The target is a putative S23 ribosomal protein from Nitrospiraceae: MAKEYATTVYAATAKFPRHEDYGLKSQMNRAANSIGLNIAEGSAQKSNKVFDYHLEIALGSTYEVVAGAFLAKDRVYITEPEHNKICTSIASGLPRVSMHSEILC

The starting design is an 89-residue minibinder: SKKKLFKVLEKFMNSKNGKYRVLGFYLRHAVRRELREQVENGGKSEEEIFEEAIEAIEEGDVDKLEEVLKGASRFLLEASIELFRKDLQ

Predicted structure:
């Protein structure tokens, strides 16, 4: 699920202009990977405190991807349907993360 | 001050505009992360973090805001400054 979400984000950012390679493209791709990695890392932990720490990071990365998609739409790098796909793709993951994505989109 | 920033954050987080909402949630997340780091390391007080963040936003100084909110996305801080300056003035 998290791997599939990152694939969706990478597919969208692949079309960004080259001047974004180390800008918005890089930021969105890194944040998308961070969501899945931190959910996986948190889920492997036995401590509720460590689990919550990783979920907080995943949530912040979720905000980063969603905000990046709005900026990309403003810059006309992606269409409205592509923006919606990025936002709704998170909905297939953890319910807590999915609920925030739906509120933000 | 703390009350001024919090009022603007709450306004954005409750906006019907999705970009405003996510930028509000992101900035609050970044502030909360920095507060947690400073408590752990015995650094800046909550008041200092809020004052420095507000000052950076009012000045339009993304470098200063990035320094206050370590690890935050520069592109998102730039967007936040643009939106929040209208409401802080």
């Amino acid at each position: 699920m998290a791997k599939e979400y990152a694939t969706t984000v990478y597919a969208a950012t692949a079309k960004f202009p080259r001047h974004e390679d180390y800008g918005l493209k890089s930021q969105m791709n890194r944040a998308a990977n961070s969501i899945g990695l931190n959910i996986a890392e948190g889920s492997a932990q036995k401590s509720n405190k460590v689990f919550d720490y990783h979920l907080e990071i995943a949530l912040g990365s979720t905000y980063e991807v969603v905000a990046g998609a709005f900026l990309a739409k403003d810059r006309v790098y992606i269409t409205e349907p592509e923006h919606n796909k990025i936002c709704t793709s998170i909905a297939s993951g953890l319910p807590r993360v999915s609920m925030h994505s739906e509120i933000l989109c | 001050s703390k009350k001024k920033l919090f009022k603007v954050l709450e306004k954005f987080m409750n906006s019907k505009n999705g970009k405003y909402r996510v930028l509000g949630f992101y900035l609050r997340h970044a502030v909360r992360r920095e507060l947690r780091e400073q408590v752990e390391n015995g650094g800046k007080s909550e008041e200092e973090i809020f004052e420095e963040a507000i000052e950076a936003i009012e000045e339009g100084d993304v470098d200063k805001l990035e320094e206050v909110l370590k690890g935050a996305s520069r592109f998102l801080l730039e967007a936040s400054i643009e939106l929040f300056r209208k409401d802080l003035q």

The site is largely helical. The binder's second helix covers a hydrophobic patch formed by target Tyr63, Val66, Ala67, Phe70 and Leu104, while its fifth helix and the preceding loop reach target Leu24, Gln27 and Glu64. All structures and binding outcomes here are computed predictions, not assay measurements. Each variant is compared with the baseline, the best design so far.

## R21F and F75H

Problem: Binder Arg21 hydrogen-bonds to the backbone of target Ile103 and Leu104; binder Phe75 touches target Gly23, Leu24 and Gln27. True or false: R21F with F75H weakens predicted binding?

Solution: True, severely, and no reliable pose emerges. Phenylalanine cannot supply arginine's hydrogen bonds, a plausible cause, but either swap could be responsible.

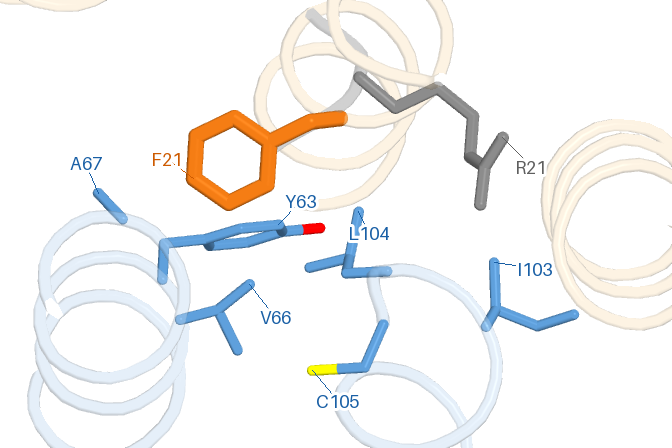
R21F, with the old side chain gray, the new orange, and target residues, including Ile103 and Leu104, blue. Dashes in these pictures mark polar contacts in a single prediction; the text counts only contacts that most of the models share.

## F25Y and L76R

Problem: Binder Phe25 meets target Tyr63 and Leu104; binder Leu76 meets target Glu64 and Ala67. Is F25Y with L76R worth ordering?

Solution: No; predicted binding falls sharply, and the binder's placement becomes uncertain. A charge replacing leucine may be poorly accommodated, though this pair cannot establish that.

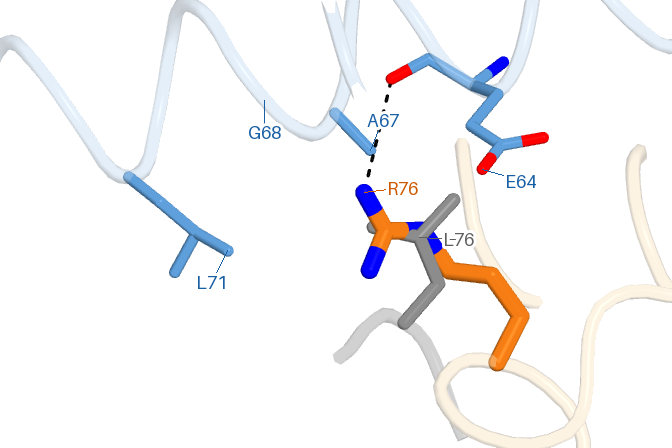
L76R beside target Glu64, Ala67 and Leu71.

## V22A and H29Y

Problem: Binder Val22 sits on the hydrophobic patch, and binder His29 against target Gly60 and Tyr63. Does V22A with H29Y improve on the baseline?

Solution: Yes, predicted binding improves, and both swaps carry forward. Ala22 keeps only target Val66 and Ala67, while Tyr29 adds target Ile57. Binder Arg36 now reaches target Tyr53, and binder Leu76 and Ala79 reach target Leu71. Less bulk at one spot and a larger ring at another may seat the helices better.

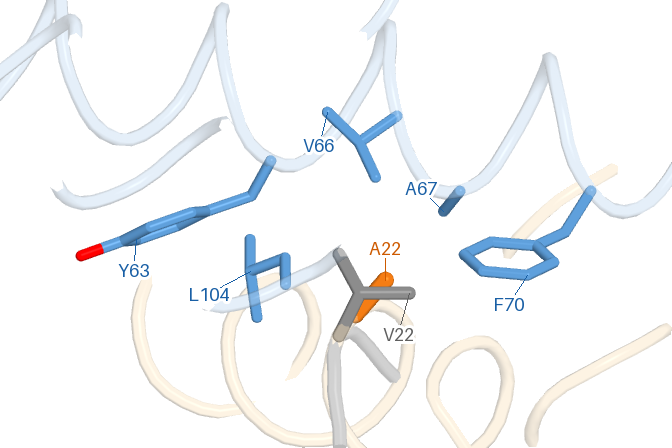
V22A beside target Val66, Ala67 and Phe70.

## M13K

Problem: Met13, in the binder's first helix, has no lasting target contact. Where does M13K land relative to the baseline?

Solution: Below it, by prediction. Lys13 makes no lasting contact either, but binder Tyr29 loses target Ile57. Perhaps methionine supports the fold that positions the second helix.

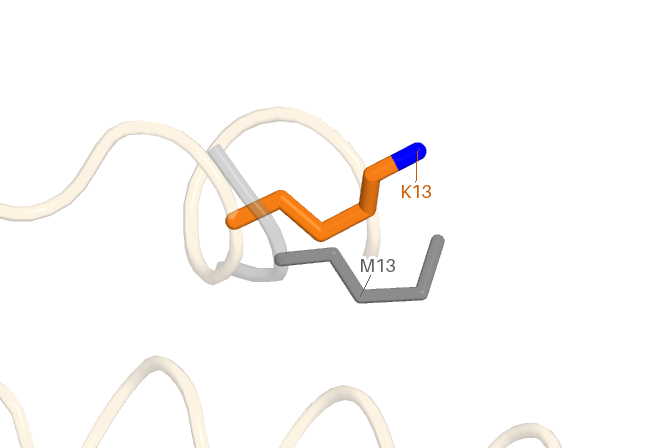
M13K, with no target residue close enough to draw.

## G24A

Problem: Gly24, in the binder's second helix, also lacks a consistent target partner. Does G24A make the binder stick better?

Solution: Yes, modelled binding improves, and this becomes the baseline. No new contact explains it; alanine favors helices more than glycine does and may steady this one.

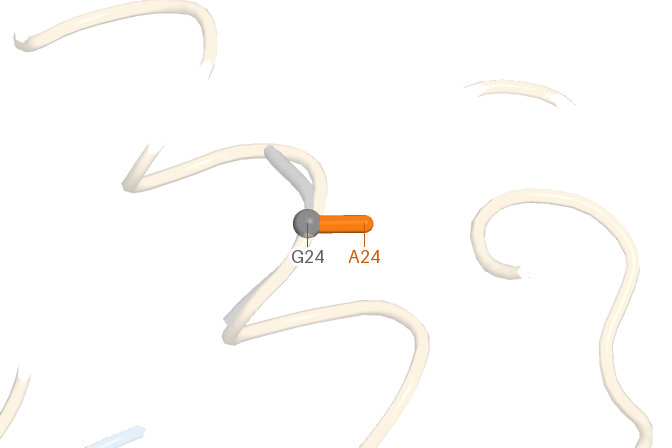
G24A, with no target residue in drawing range.

## A79F

Problem: Ala79, in the binder's fifth helix, touches target Leu71. True or false: A79F lowers predicted binding?

Solution: True, so alanine stays. Phe79 still meets target Leu71 and finds no new partner, suggesting bulk that this spot cannot use.

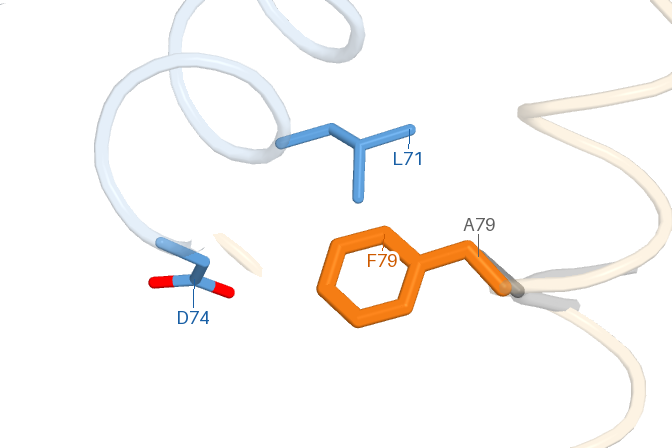
A79F beside target Leu71 and Asp74.

## V39E and F75A

Problem: Binder Val39, in the second helix, has no persistent target contact; binder Phe75 rests on target Gly23 and Leu24. Should we expect better or worse binding from V39E with F75A?

Solution: Better, by prediction, and both swaps join the baseline. Glu39 stays off the interface, and Ala75 only grazes target Leu24, Gln27, Leu71 and Arg75. The ring appears dispensable, but the contacts do not explain the gain, and neither swap can take sole credit.

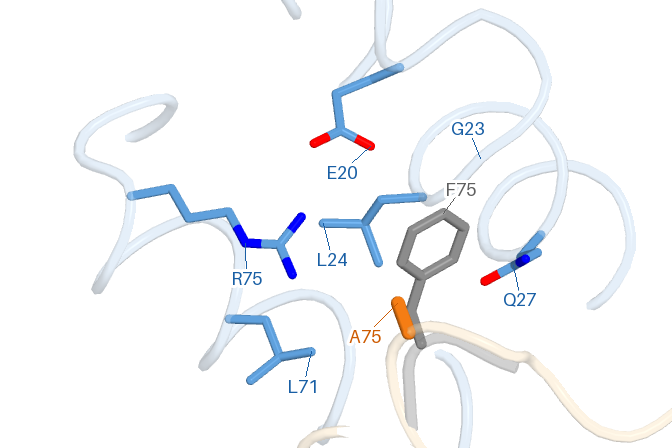
F75A near target Gly23, Leu24 and Gln27.

## E47D and R74P

Problem: Binder Glu47, in the third helix, lies off the interface; binder Arg74 brushes target Gln27. Does E47D with R74P improve binding?

Solution: No, predicted binding is on a par, and the baseline stands. Pro74 settles against target Gln27, which also hydrogen-bonds to binder Ala75's backbone, without evident benefit.

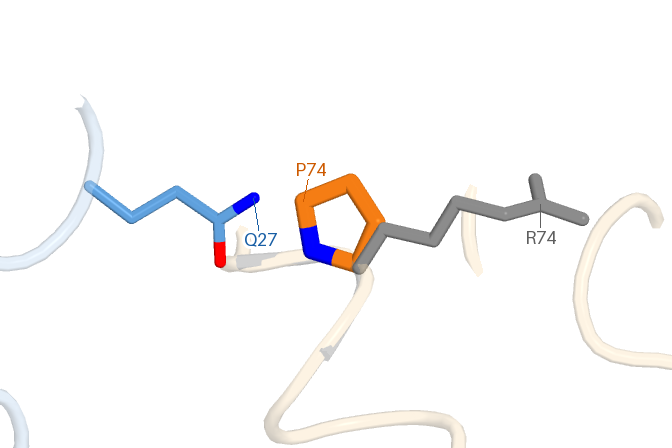
R74P beside target Gln27.

## S73A

Problem: Ser73, in a binder loop, hydrogen-bonds to target Gln27 and touches target Glu64. Where does S73A land?

Solution: Level with the baseline in predicted binding, so serine stays. Ala73 touches both residues without the hydrogen bond, which apparently contributes little.

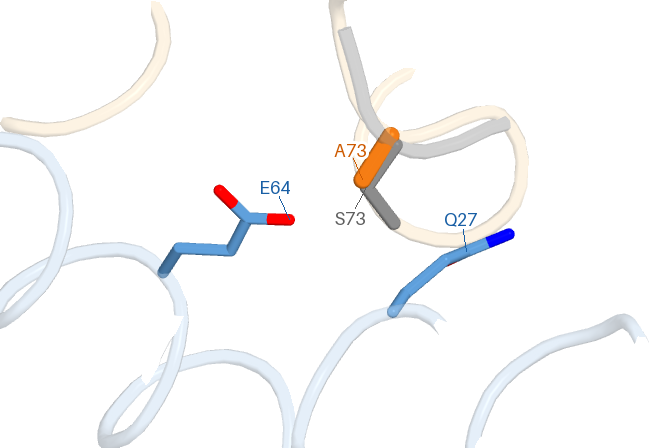
S73A beside target Gln27 and Glu64.

## K4E and R74P

Problem: Binder Lys4, in the first helix, has no regular target partner; binder Arg74 skims target Gln27. Does K4E with R74P tighten binding?

Solution: No, computed binding stays roughly where it is, and neither swap is kept. Glu4 finds no partner, and Pro74 again meets target Gln27. Proline is probably tolerated because it sits at the fifth helix's start.

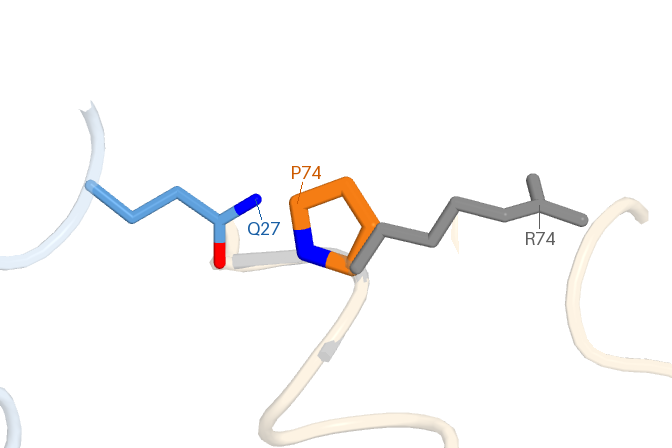
R74P next to target Gln27.

## S73G

Problem: Return to binder Ser73, against target Gln27 and Glu64. True or false: S73G weakens predicted binding?

Solution: False; it is about equal, and the baseline holds. Gly73 merely brushes target Gln27, while binder Leu76 gains contact there. The side chain at 73 seems optional.

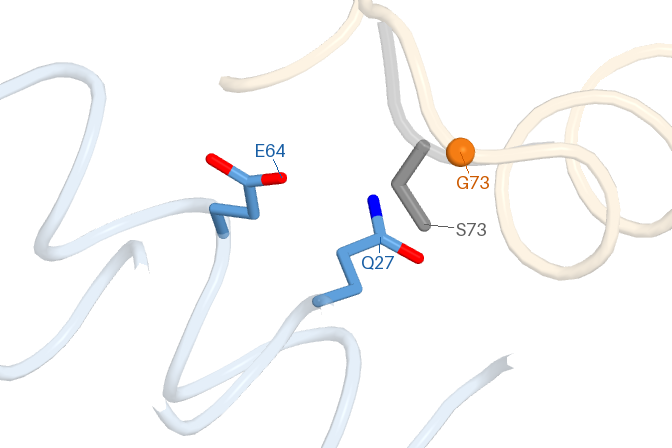
S73G near target Gln27 and Glu64.

## F25Y

Problem: Binder Phe25 lies against target Tyr63 and Leu104. Is F25Y alone better or worse?

Solution: Neither, by prediction, so phenylalanine stays. Tyr25 meets target Tyr63 and Ile103. This tolerance points to L76R as the earlier pair's trouble, although the baseline has since changed.

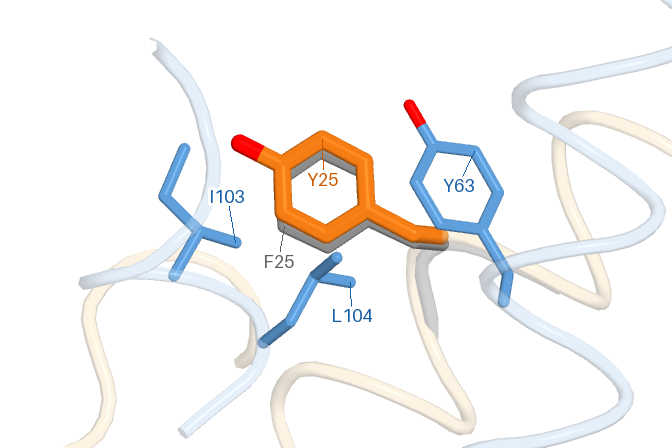
F25Y beside target Tyr63, Ile103 and Leu104.

## F25I and Y29I

Problem: Binder Phe25 and Tyr29 both touch target Tyr63, with Tyr29 also covering target Ile57 and Gly60. Does F25I with Y29I improve binding?

Solution: No, predicted binding declines steeply. Ile25 meets target Tyr63 and Ile103, Ile29 trades target Ile57 for Leu59, and binder Ala22 loses target Val66. Branched isoleucines may fit this surface, and their own helix, less well than flat rings; their separate effects are unknown.

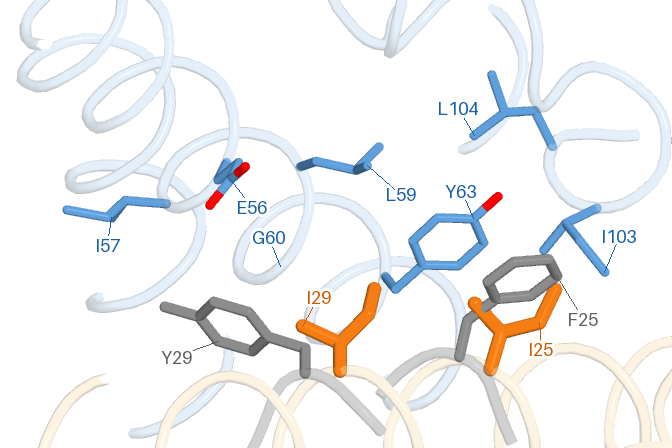
F25I and Y29I near target Ile57, Gly60, Tyr63 and Ile103.

## K19E and F25H

Problem: Binder Lys19 touches target Phe70 and forms a salt bridge with target Asp74; binder Phe25 meets target Tyr63 and Leu104. Where does K19E with F25H land?

Solution: On par, by prediction, leaving the baseline unchanged. Glu19 keeps target Phe70 but faces a like charge in Asp74. His25 preserves phenylalanine's contacts, while binder Tyr26 loses target Tyr63. The salt bridge seems inessential, unless the swaps offset each other.

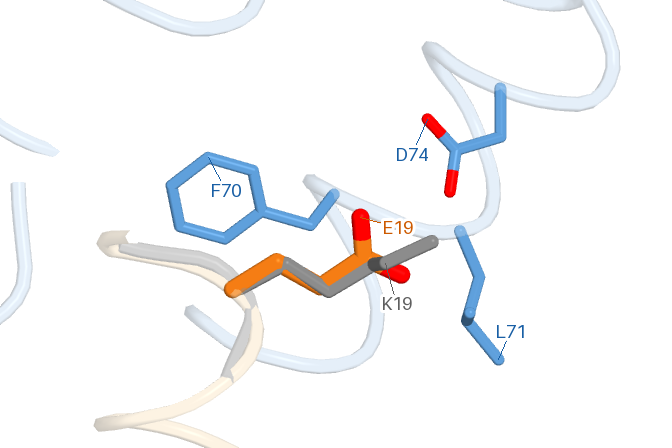
K19E beside target Phe70 and Asp74.

## Y26E

Problem: Binder Tyr26 rests against target Tyr63 and Glu64. Does Y26E help the binder stick?

Solution: No, predicted binding is far worse, with no dependable pose. Losing the ring and bringing negative charge toward target Glu64 probably both hurt.

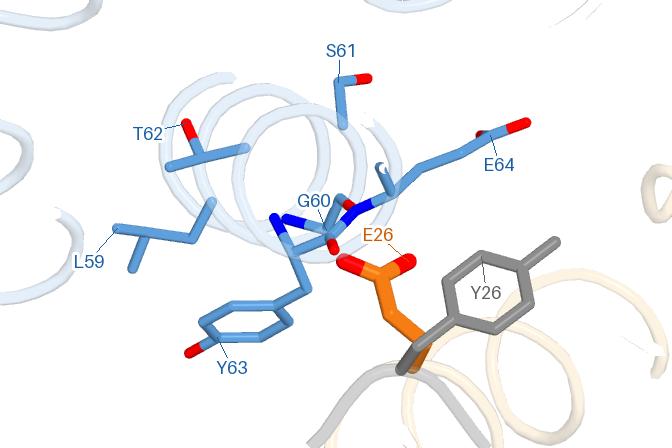
Y26E laid onto the baseline's pose, near target Tyr63 and Glu64.

## Y26L

Problem: Consider binder Tyr26 again, against target Tyr63 and Glu64. True or false: with Y26L, predicted binding falls short of the baseline?

Solution: True, though less drastically than with glutamate. Leu26 retains both partners, but binder Ser73 loses target Glu64. Hydrophobicity seems to replace only part of what tyrosine offers.

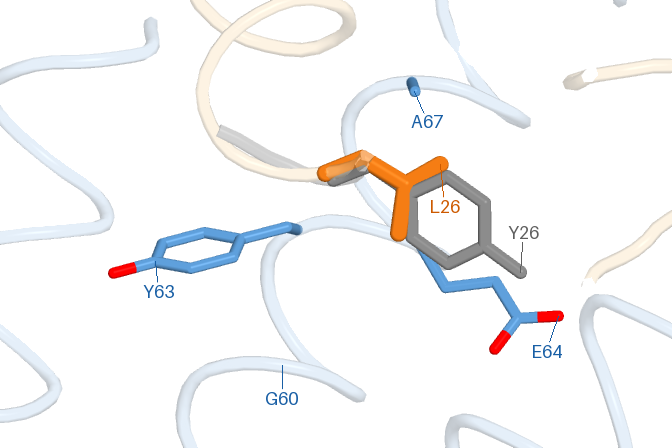
Y26L beside target Tyr63 and Glu64.

## What the target wants

The best design carries V22A, G24A, H29Y, V39E and F75A. It has a confidently modelled interface and is predicted to bind far better than the start.

Its sequence is: SKKKLFKVLEKFMNSKNGKYRALAFYLRYAVRRELREQEENGGKSEEEIFEEAIEAIEEGDVDKLEEVLKGASRALLEASIELFRKDLQ

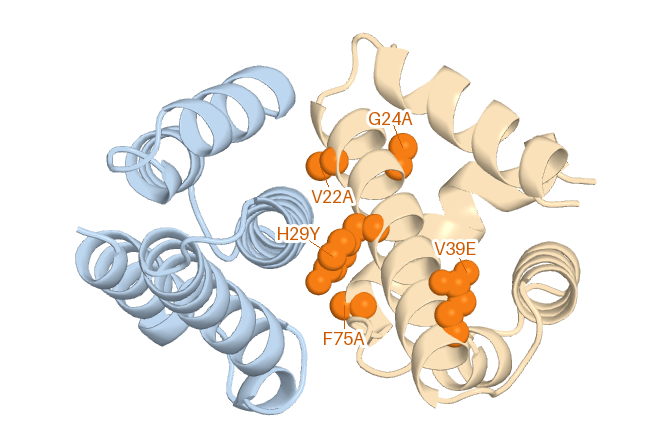
The final complex, target pale blue and binder pale orange, with side chains changed from the start as orange spheres.

The predictions favor a binder whose second helix presents rings at 25, 26 and 29 around target Tyr63. Position 25 accepts several kinds of ring, 26 prefers tyrosine to the alternatives tried, and Tyr29 does well paired with a small Ala22. Binder Arg21 hydrogen-bonds to the target backbone, and binder Arg36 forms a salt bridge with target Glu56, though neither is tested alone. On the fifth helix, hydrophobic Leu76 and small Ala79 suit the surface around target Leu71. Away from the interface, binder Ala24 and Met13 are favored, probably for supporting the fold.

The predictions disfavor glutamate or leucine at binder position 26, paired isoleucines at 25 and 29, phenylalanine at 79, lysine at 13, R21F with F75H, and probably arginine at 76. Adding or removing hydrogen bonds to target Gln27 makes little predicted difference.